The target is RNA polymerase III subunit C25 from green plants (Viridiplantae), with the sequence: MFNLVTIEDTIRIPPHNLSLPLVEAIKLQIQSLFFDKVIKDQGLVITLYDICSVEGGFVFPGDGAPTYKVEFRLVMFKPFIGEVLVGKLKKCDKSGLYLSLGFFEDIHVPEHLLQQPSRFDEEENLWVWSYNENDMFMDLEEEVRFRVEHVKYPPIPVEQDNNAKPFAPMEMTALINADGLGLVSWWS

The starting design is a minibinder of 63 residues: QTELTVEEYDRLATMTPSQIFSYLEDRGYSDPRALFYSFIVERIRNGEFPLSGEERIPLRRRR

In silico complex, binder last:
């Protein structure tokens, strides 16, 4: 679920932050540059774990602010294929389920990865698993145990249409069509 | 409201990350996201939360 990533980078301290203790100024810049960003094939940046080293204070010609070579570690959300997680059911539509971990919400369970047979009930706007002549409703806000099927890092869209769909830099496809998966309440 | 008590820490340690996030949001902490992140870091440091791995990324340029 979580992974550590060590990064070496050059961090410029803007003039308005020069009055701060150096480590605090570096943390602010790391937050600005990395937090809530997706690093392709590495996952979602969660937070700074630590700062390993700080070198320099180099002021380049024509620049009024120092630049430091910093080695630091980030906590990444990087789920692996086959990992079992628990999230909340936030939305249903005819395409499937949309789940949330709170800090990450681009999780989709497509129709074909639900228990079979399942149907979308248009009156309730919920998916329903037909199990042994019982209707097992997938209620909103219920906890759902799921397995990671696939994680995508879509390319950054070209800026050609201001009406384009919201971009999701990290997308997860999940499945629940195995024993013990689906609503946690089904298996208590 | 800016730090977890020992009792709250022990309670959160029995929860999933999704449950922790919801609990902190519902309890009216001043910054529940920051508390969640600091809790996750602390569990990792204590060896109480398994990491999927560690990697090194090459030096990156900013735009």

The site combines a target strand with an adjoining, largely hydrophobic surface. Binder residues 52 to 57 run beside the strand, forming backbone hydrogen bonds with target F2, L4 and T6. The binder's third helix lies across target F2, I46, T47, Y49 and V75, while its second helix meets the target loop from L101 to F103 and the charged target residues K88 and E143. All structures and binding outcomes described here are computational predictions, and none has been measured. Each mutant is made from, and compared with, the best design so far, called the incumbent.

The first mutant, L51F with I57A, is expected to bind about as well as the starting design. In the binder's loop, phenylalanine keeps leucine's contacts with target F2 and N3 but loses L4. In its strand, alanine gives up target V5, I7, I39 and Q42 and the backbone pairing with T6. Binder G53 also loses its hydrogen bonds. The contacts do not explain why these losses are tolerated, and neither mutation is kept.

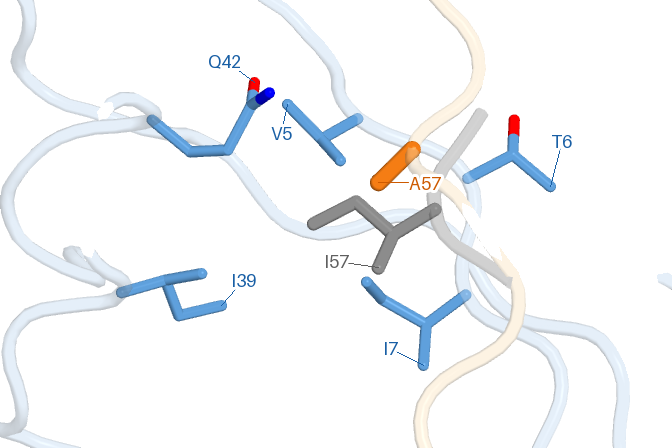
I57A beside target V5, T6, I7, I39 and Q42, with the old side chain gray, the new one orange and target residues blue. In every panel, a dashed line is a polar contact in that particular model; only those that persist from model to model count as bonds in the text.

Combining E55L with R62V likewise leaves predicted binding about the same. Leucine in the binder's strand cannot make glutamate's hydrogen bond to target Q42 or its salt bridge to K78, but the backbone still pairs with target L4 and T6, which may matter more. V62, in the binder's tail, only grazes target I39, whereas arginine has no steady partner. The incumbent stands.

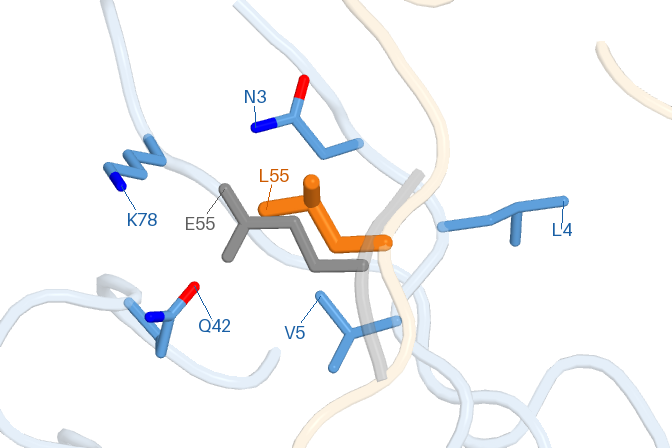
E55L with target N3, L4, V5, Q42 and K78.

R45G and L59F together are expected to give a comparable binder and are not retained. In the third helix, glycine removes arginine's packing against target Y49 and its hydrogen bond to that residue's backbone. In the tail, phenylalanine adds target T10 to leucine's contacts with E8 and D9. The changes may offset each other, or each may matter little.

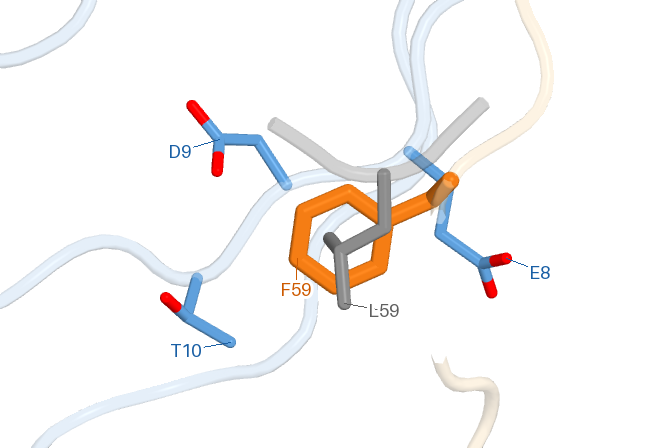
L59F alongside target E8, D9 and T10.

The mutant carrying I44W and F49M is expected to be a weaker binder and is discarded. Tryptophan in the third helix keeps target Y49 and V75 and extends to F2, N3 and L4, while methionine in the following loop preserves the contact with target F2. Binder L51, however, loses target F2. The large indole may crowd the binder's loop, although its effect cannot be separated from that of F49M.

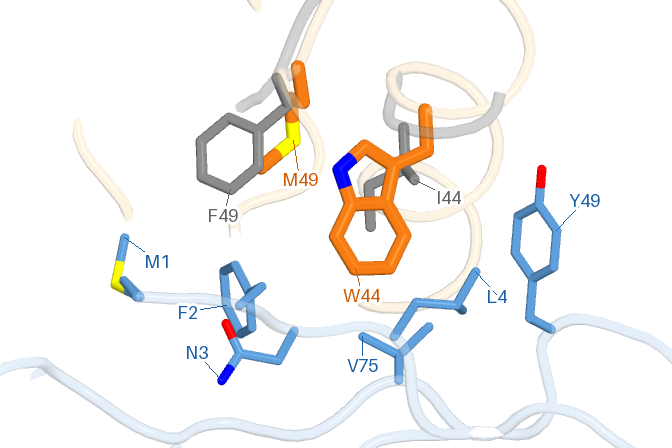
I44W and F49M among target M1, F2, N3, L4, Y49 and V75.

With E55K and R62Q, expected binding is essentially unchanged, so the incumbent stays. Lysine replaces the salt bridge to target K78 with a close approach of like charges, yet keeps the backbone pairing and the bond to target Q42, and adds contact with V5. Binder Q62 merely brushes target D9 and T10. As with E55L, the salt bridge appears dispensable.

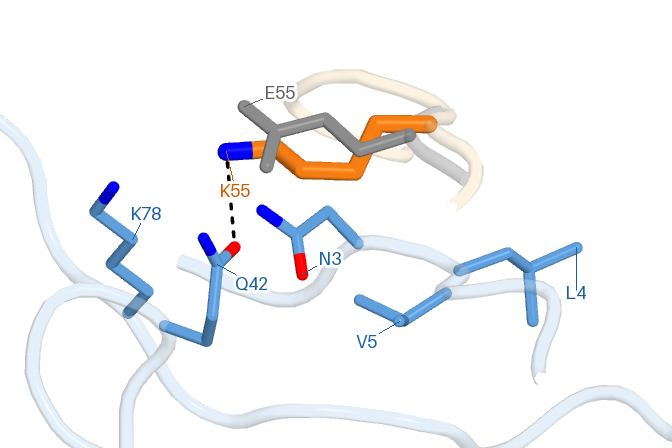
E55K near target L4, V5, Q42 and K78.

Q19H with G53V is expected to produce a weaker binder, and both are dropped. Histidine in the second helix loses glutamine's hydrogen bond and packing with target E143. Valine, in the loop entering the binder's strand, loses glycine's backbone bonds to target N3 and L4. A β-branched residue may fit poorly in this backbone conformation, but either mutation could be responsible.

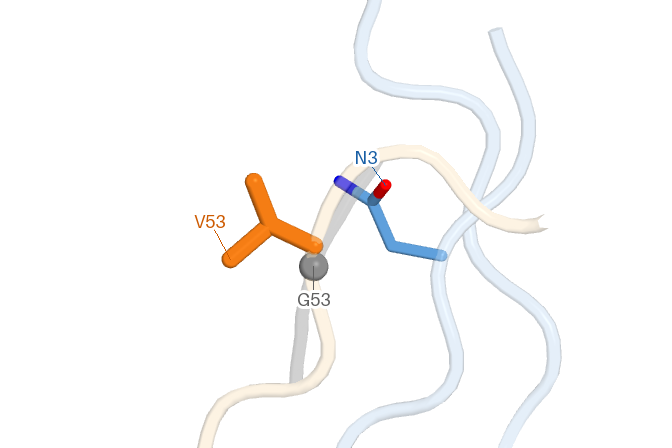
G53V next to target N3.

The I40V and R62F mutant is expected to be a stronger binder and becomes the incumbent. Valine in the third helix rests against target F2, as isoleucine does. Phenylalanine gives the previously unengaged position 62 contacts with target F34 and I39, while binder S18 trades packing against target L101 for a hydrogen bond to E143. Anchoring the tail on a hydrophobic patch is a plausible source of the gain, though neither mutation is tested alone.

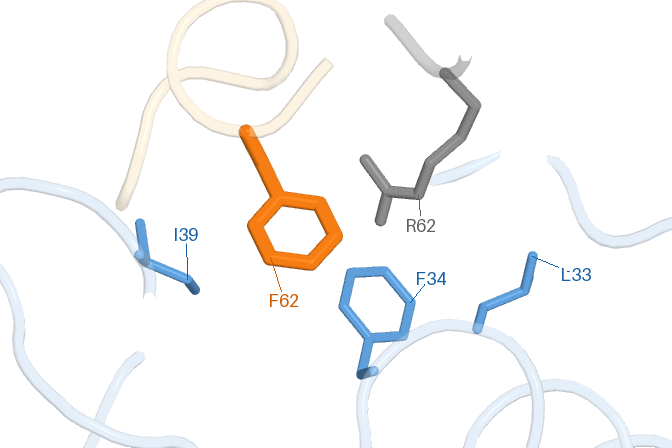
R62F with target L33, F34 and I39, the old binder superimposed on the new pose.

Adding S22Y and Y37R is expected to make a stronger binder again, and both are carried forward. In the second helix, serine's hydrogen bond to target K88 gives way to a tyrosine that lies against K88, L101 and G102 and hydrogen-bonds to S100 and the G102 backbone. In the third helix, Y37 contacts target I46, T47 and F103; its arginine replacement lies along target F35 and T47, forms a salt bridge with D36 and bonds to the I46 backbone. Both new residues combine packing with polar interactions, which probably suits these chemically mixed surfaces.

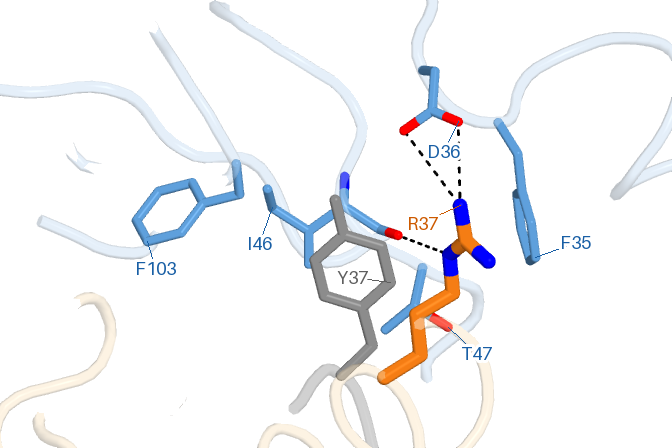
Y37R amid target F35, D36, I46, T47 and F103.

For I44L with I57E, no appreciable change in binding is predicted, so neither is adopted. Leucine keeps target F2 and V75 but loses Y49. Glutamate loses isoleucine's contacts with target V5 and Q42 and its backbone pairing with T6. New contacts from binder E55 and P58 to the same target strand may compensate.

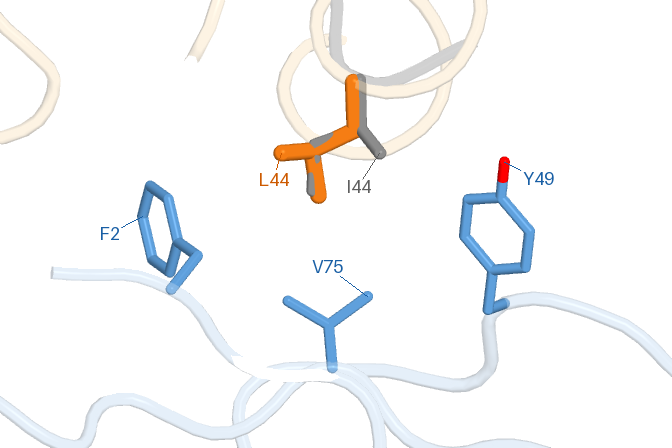
I44L with target F2, Y49 and V75.

Pairing R45K with I57E is also expected to match the incumbent without replacing it. Lysine, long and cationic like arginine, reproduces both the packing and the hydrogen bond at target Y49. Binder E57 again makes only glancing contact with target T6, suggesting that isoleucine's contacts can be spared in these two backgrounds.

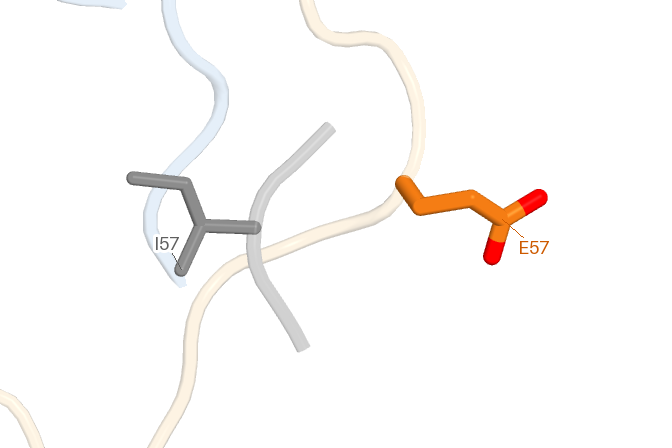
I57E with the old binder superimposed on the new pose and no target residue near enough to draw.

When Y22L and G53Y are introduced, the design is expected to be a weaker binder, and the incumbent remains. Leucine still rests on target K88 and G102 but loses L101 and, lacking a hydroxyl, the hydrogen bonds to S100 and G102. Binder Y53 preserves glycine's backbone bonds, lies against target N3 and hydrogen-bonds to target K78, which loses its salt bridge with binder E55. The smaller footprint at position 22 is a plausible cause, although replacing the flexible glycine may carry its own cost.

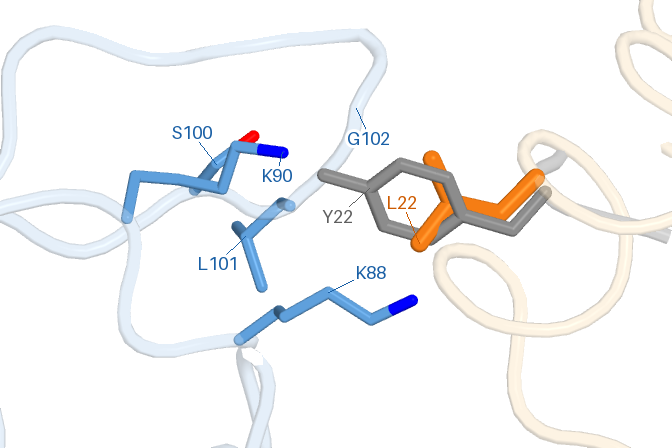
Y22L beside target K88, K90, S100, L101 and G102.

The mutant with R37I and I57E is expected to be a far weaker binder and is rejected. Isoleucine retains only target T47, losing F35, the D36 salt bridge and the bond to the I46 backbone. Binder E57 loses target V5, but here keeps the pairing with T6 and hydrogen-bonds to Q42. Because I57E is tolerated in two earlier mutants, R37I is the likelier cause, although a joint effect remains possible.

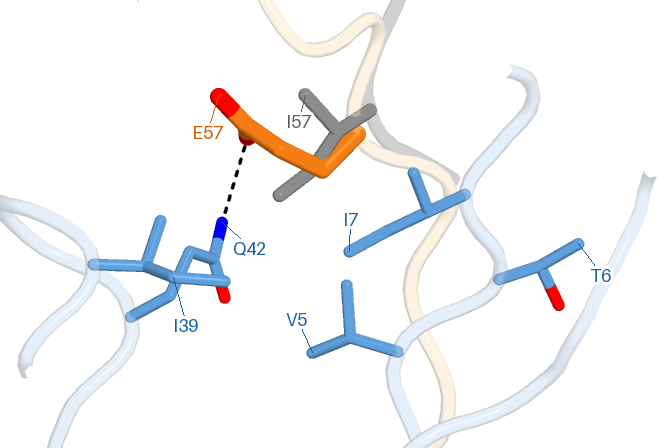
I57E alongside target V5, T6, I7, I39 and Q42.

P17A combined with R37Y is expected to yield a weaker binder, so neither is kept. In the second helix, alanine holds on to target F2 and F103 but gives up proline's contact with M1. The restored tyrosine covers target F35, I46 and T47, yet makes neither the salt bridge to D36 nor the bond to the I46 backbone. Taken with R37I, this suggests that packing does not replace arginine's polar interactions, though P17A may contribute to the decline.

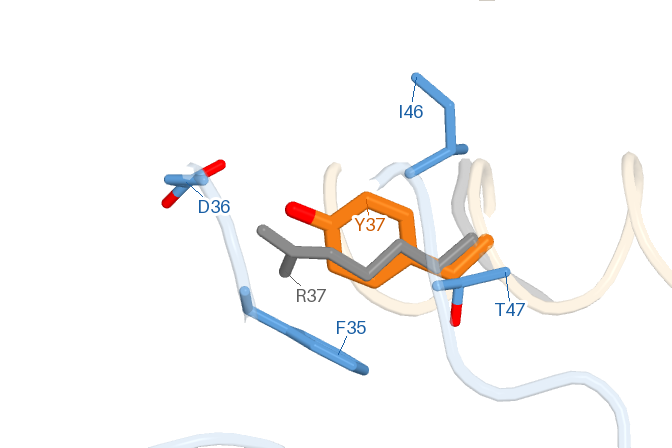
R37Y with target F35, D36, I46 and T47.

The P17G and Y22E mutant is also expected to be a weaker binder and is set aside. Glycine leaves target M1, F2 and F103, only skimming L101 and G102, and its flexibility may loosen the helix. Glutamate forms a salt bridge with target K88 in place of tyrosine's packing and hydrogen bonds. The new charge pair apparently cannot offset the combined losses, which cannot be apportioned between the two positions.

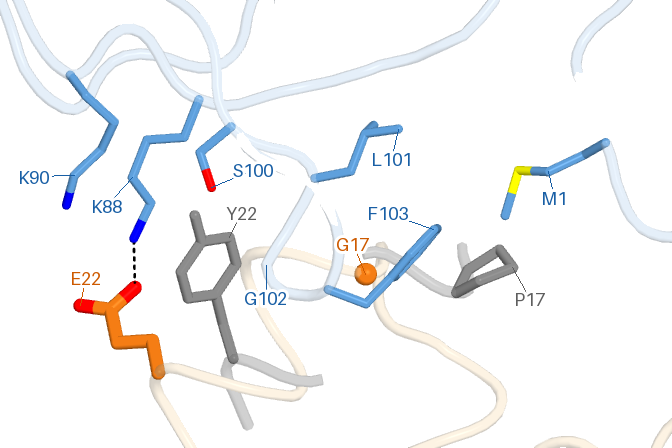
Y22E and P17G among target M1, K88, S100, L101, G102 and F103.

With P50R and R61H, the mutant is expected to bind much as the incumbent does and is not adopted. Proline and arginine at loop position 50 each make only marginal contact with target F2, and neither arginine nor histidine at tail position 61 finds a lasting partner. Both positions probably contribute little to the interface.

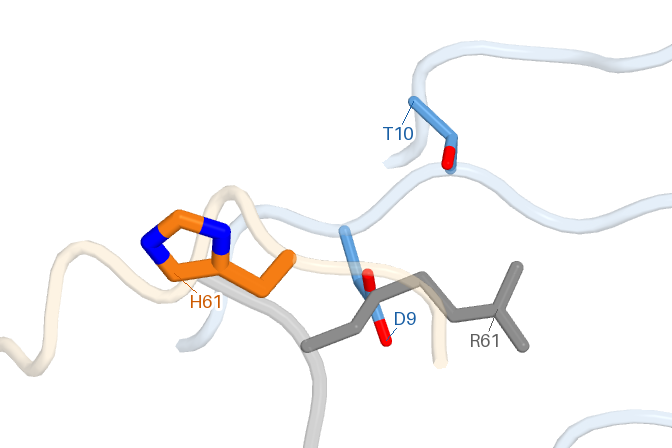
R61H near target D9 and T10.

The best design overall carries S22Y, Y37R, I40V and R62F. It is expected to be a far stronger binder than the starting design, and its interface is predicted with confidence. Its sequence is: QTELTVEEYDRLATMTPSQIFYYLEDRGYSDPRALFRSFVVERIRNGEFPLSGEERIPLRRFR

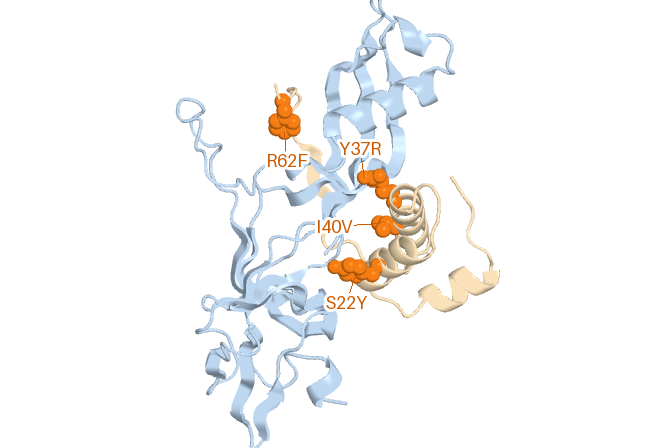
The final complex, with the target pale blue, the binder pale orange and the side chains that differ from the start as orange spheres.

The predictions favor a binder that pairs its backbone with target F2, L4 and T6 and covers the neighboring surface with two helices. On those helices they favor side chains that both pack and hydrogen-bond: tyrosine at binder position 22, against target K88 and S100 to G102, and arginine at 37, against target F35, D36 and the I46 backbone. Nonpolar binder residues support these contacts, with proline at 17, moderately sized aliphatic residues at 40 and 44 around target F2, and phenylalanine at 62 on target F34 and I39. Since all mutations come in pairs, each single-position preference is an inference.

Binder positions 45, 50, 55 and 61 appear permissive, and 57 accepts substitution in most backgrounds tried. The predictions argue against replacing binder R37 with an uncharged side chain, exchanging Y22 for leucine or glutamate, or trimming P17. They also counsel caution over adding a bulky side chain at G53, losing the bond from Q19 to target E143, and combining tryptophan at 44 with methionine at 49.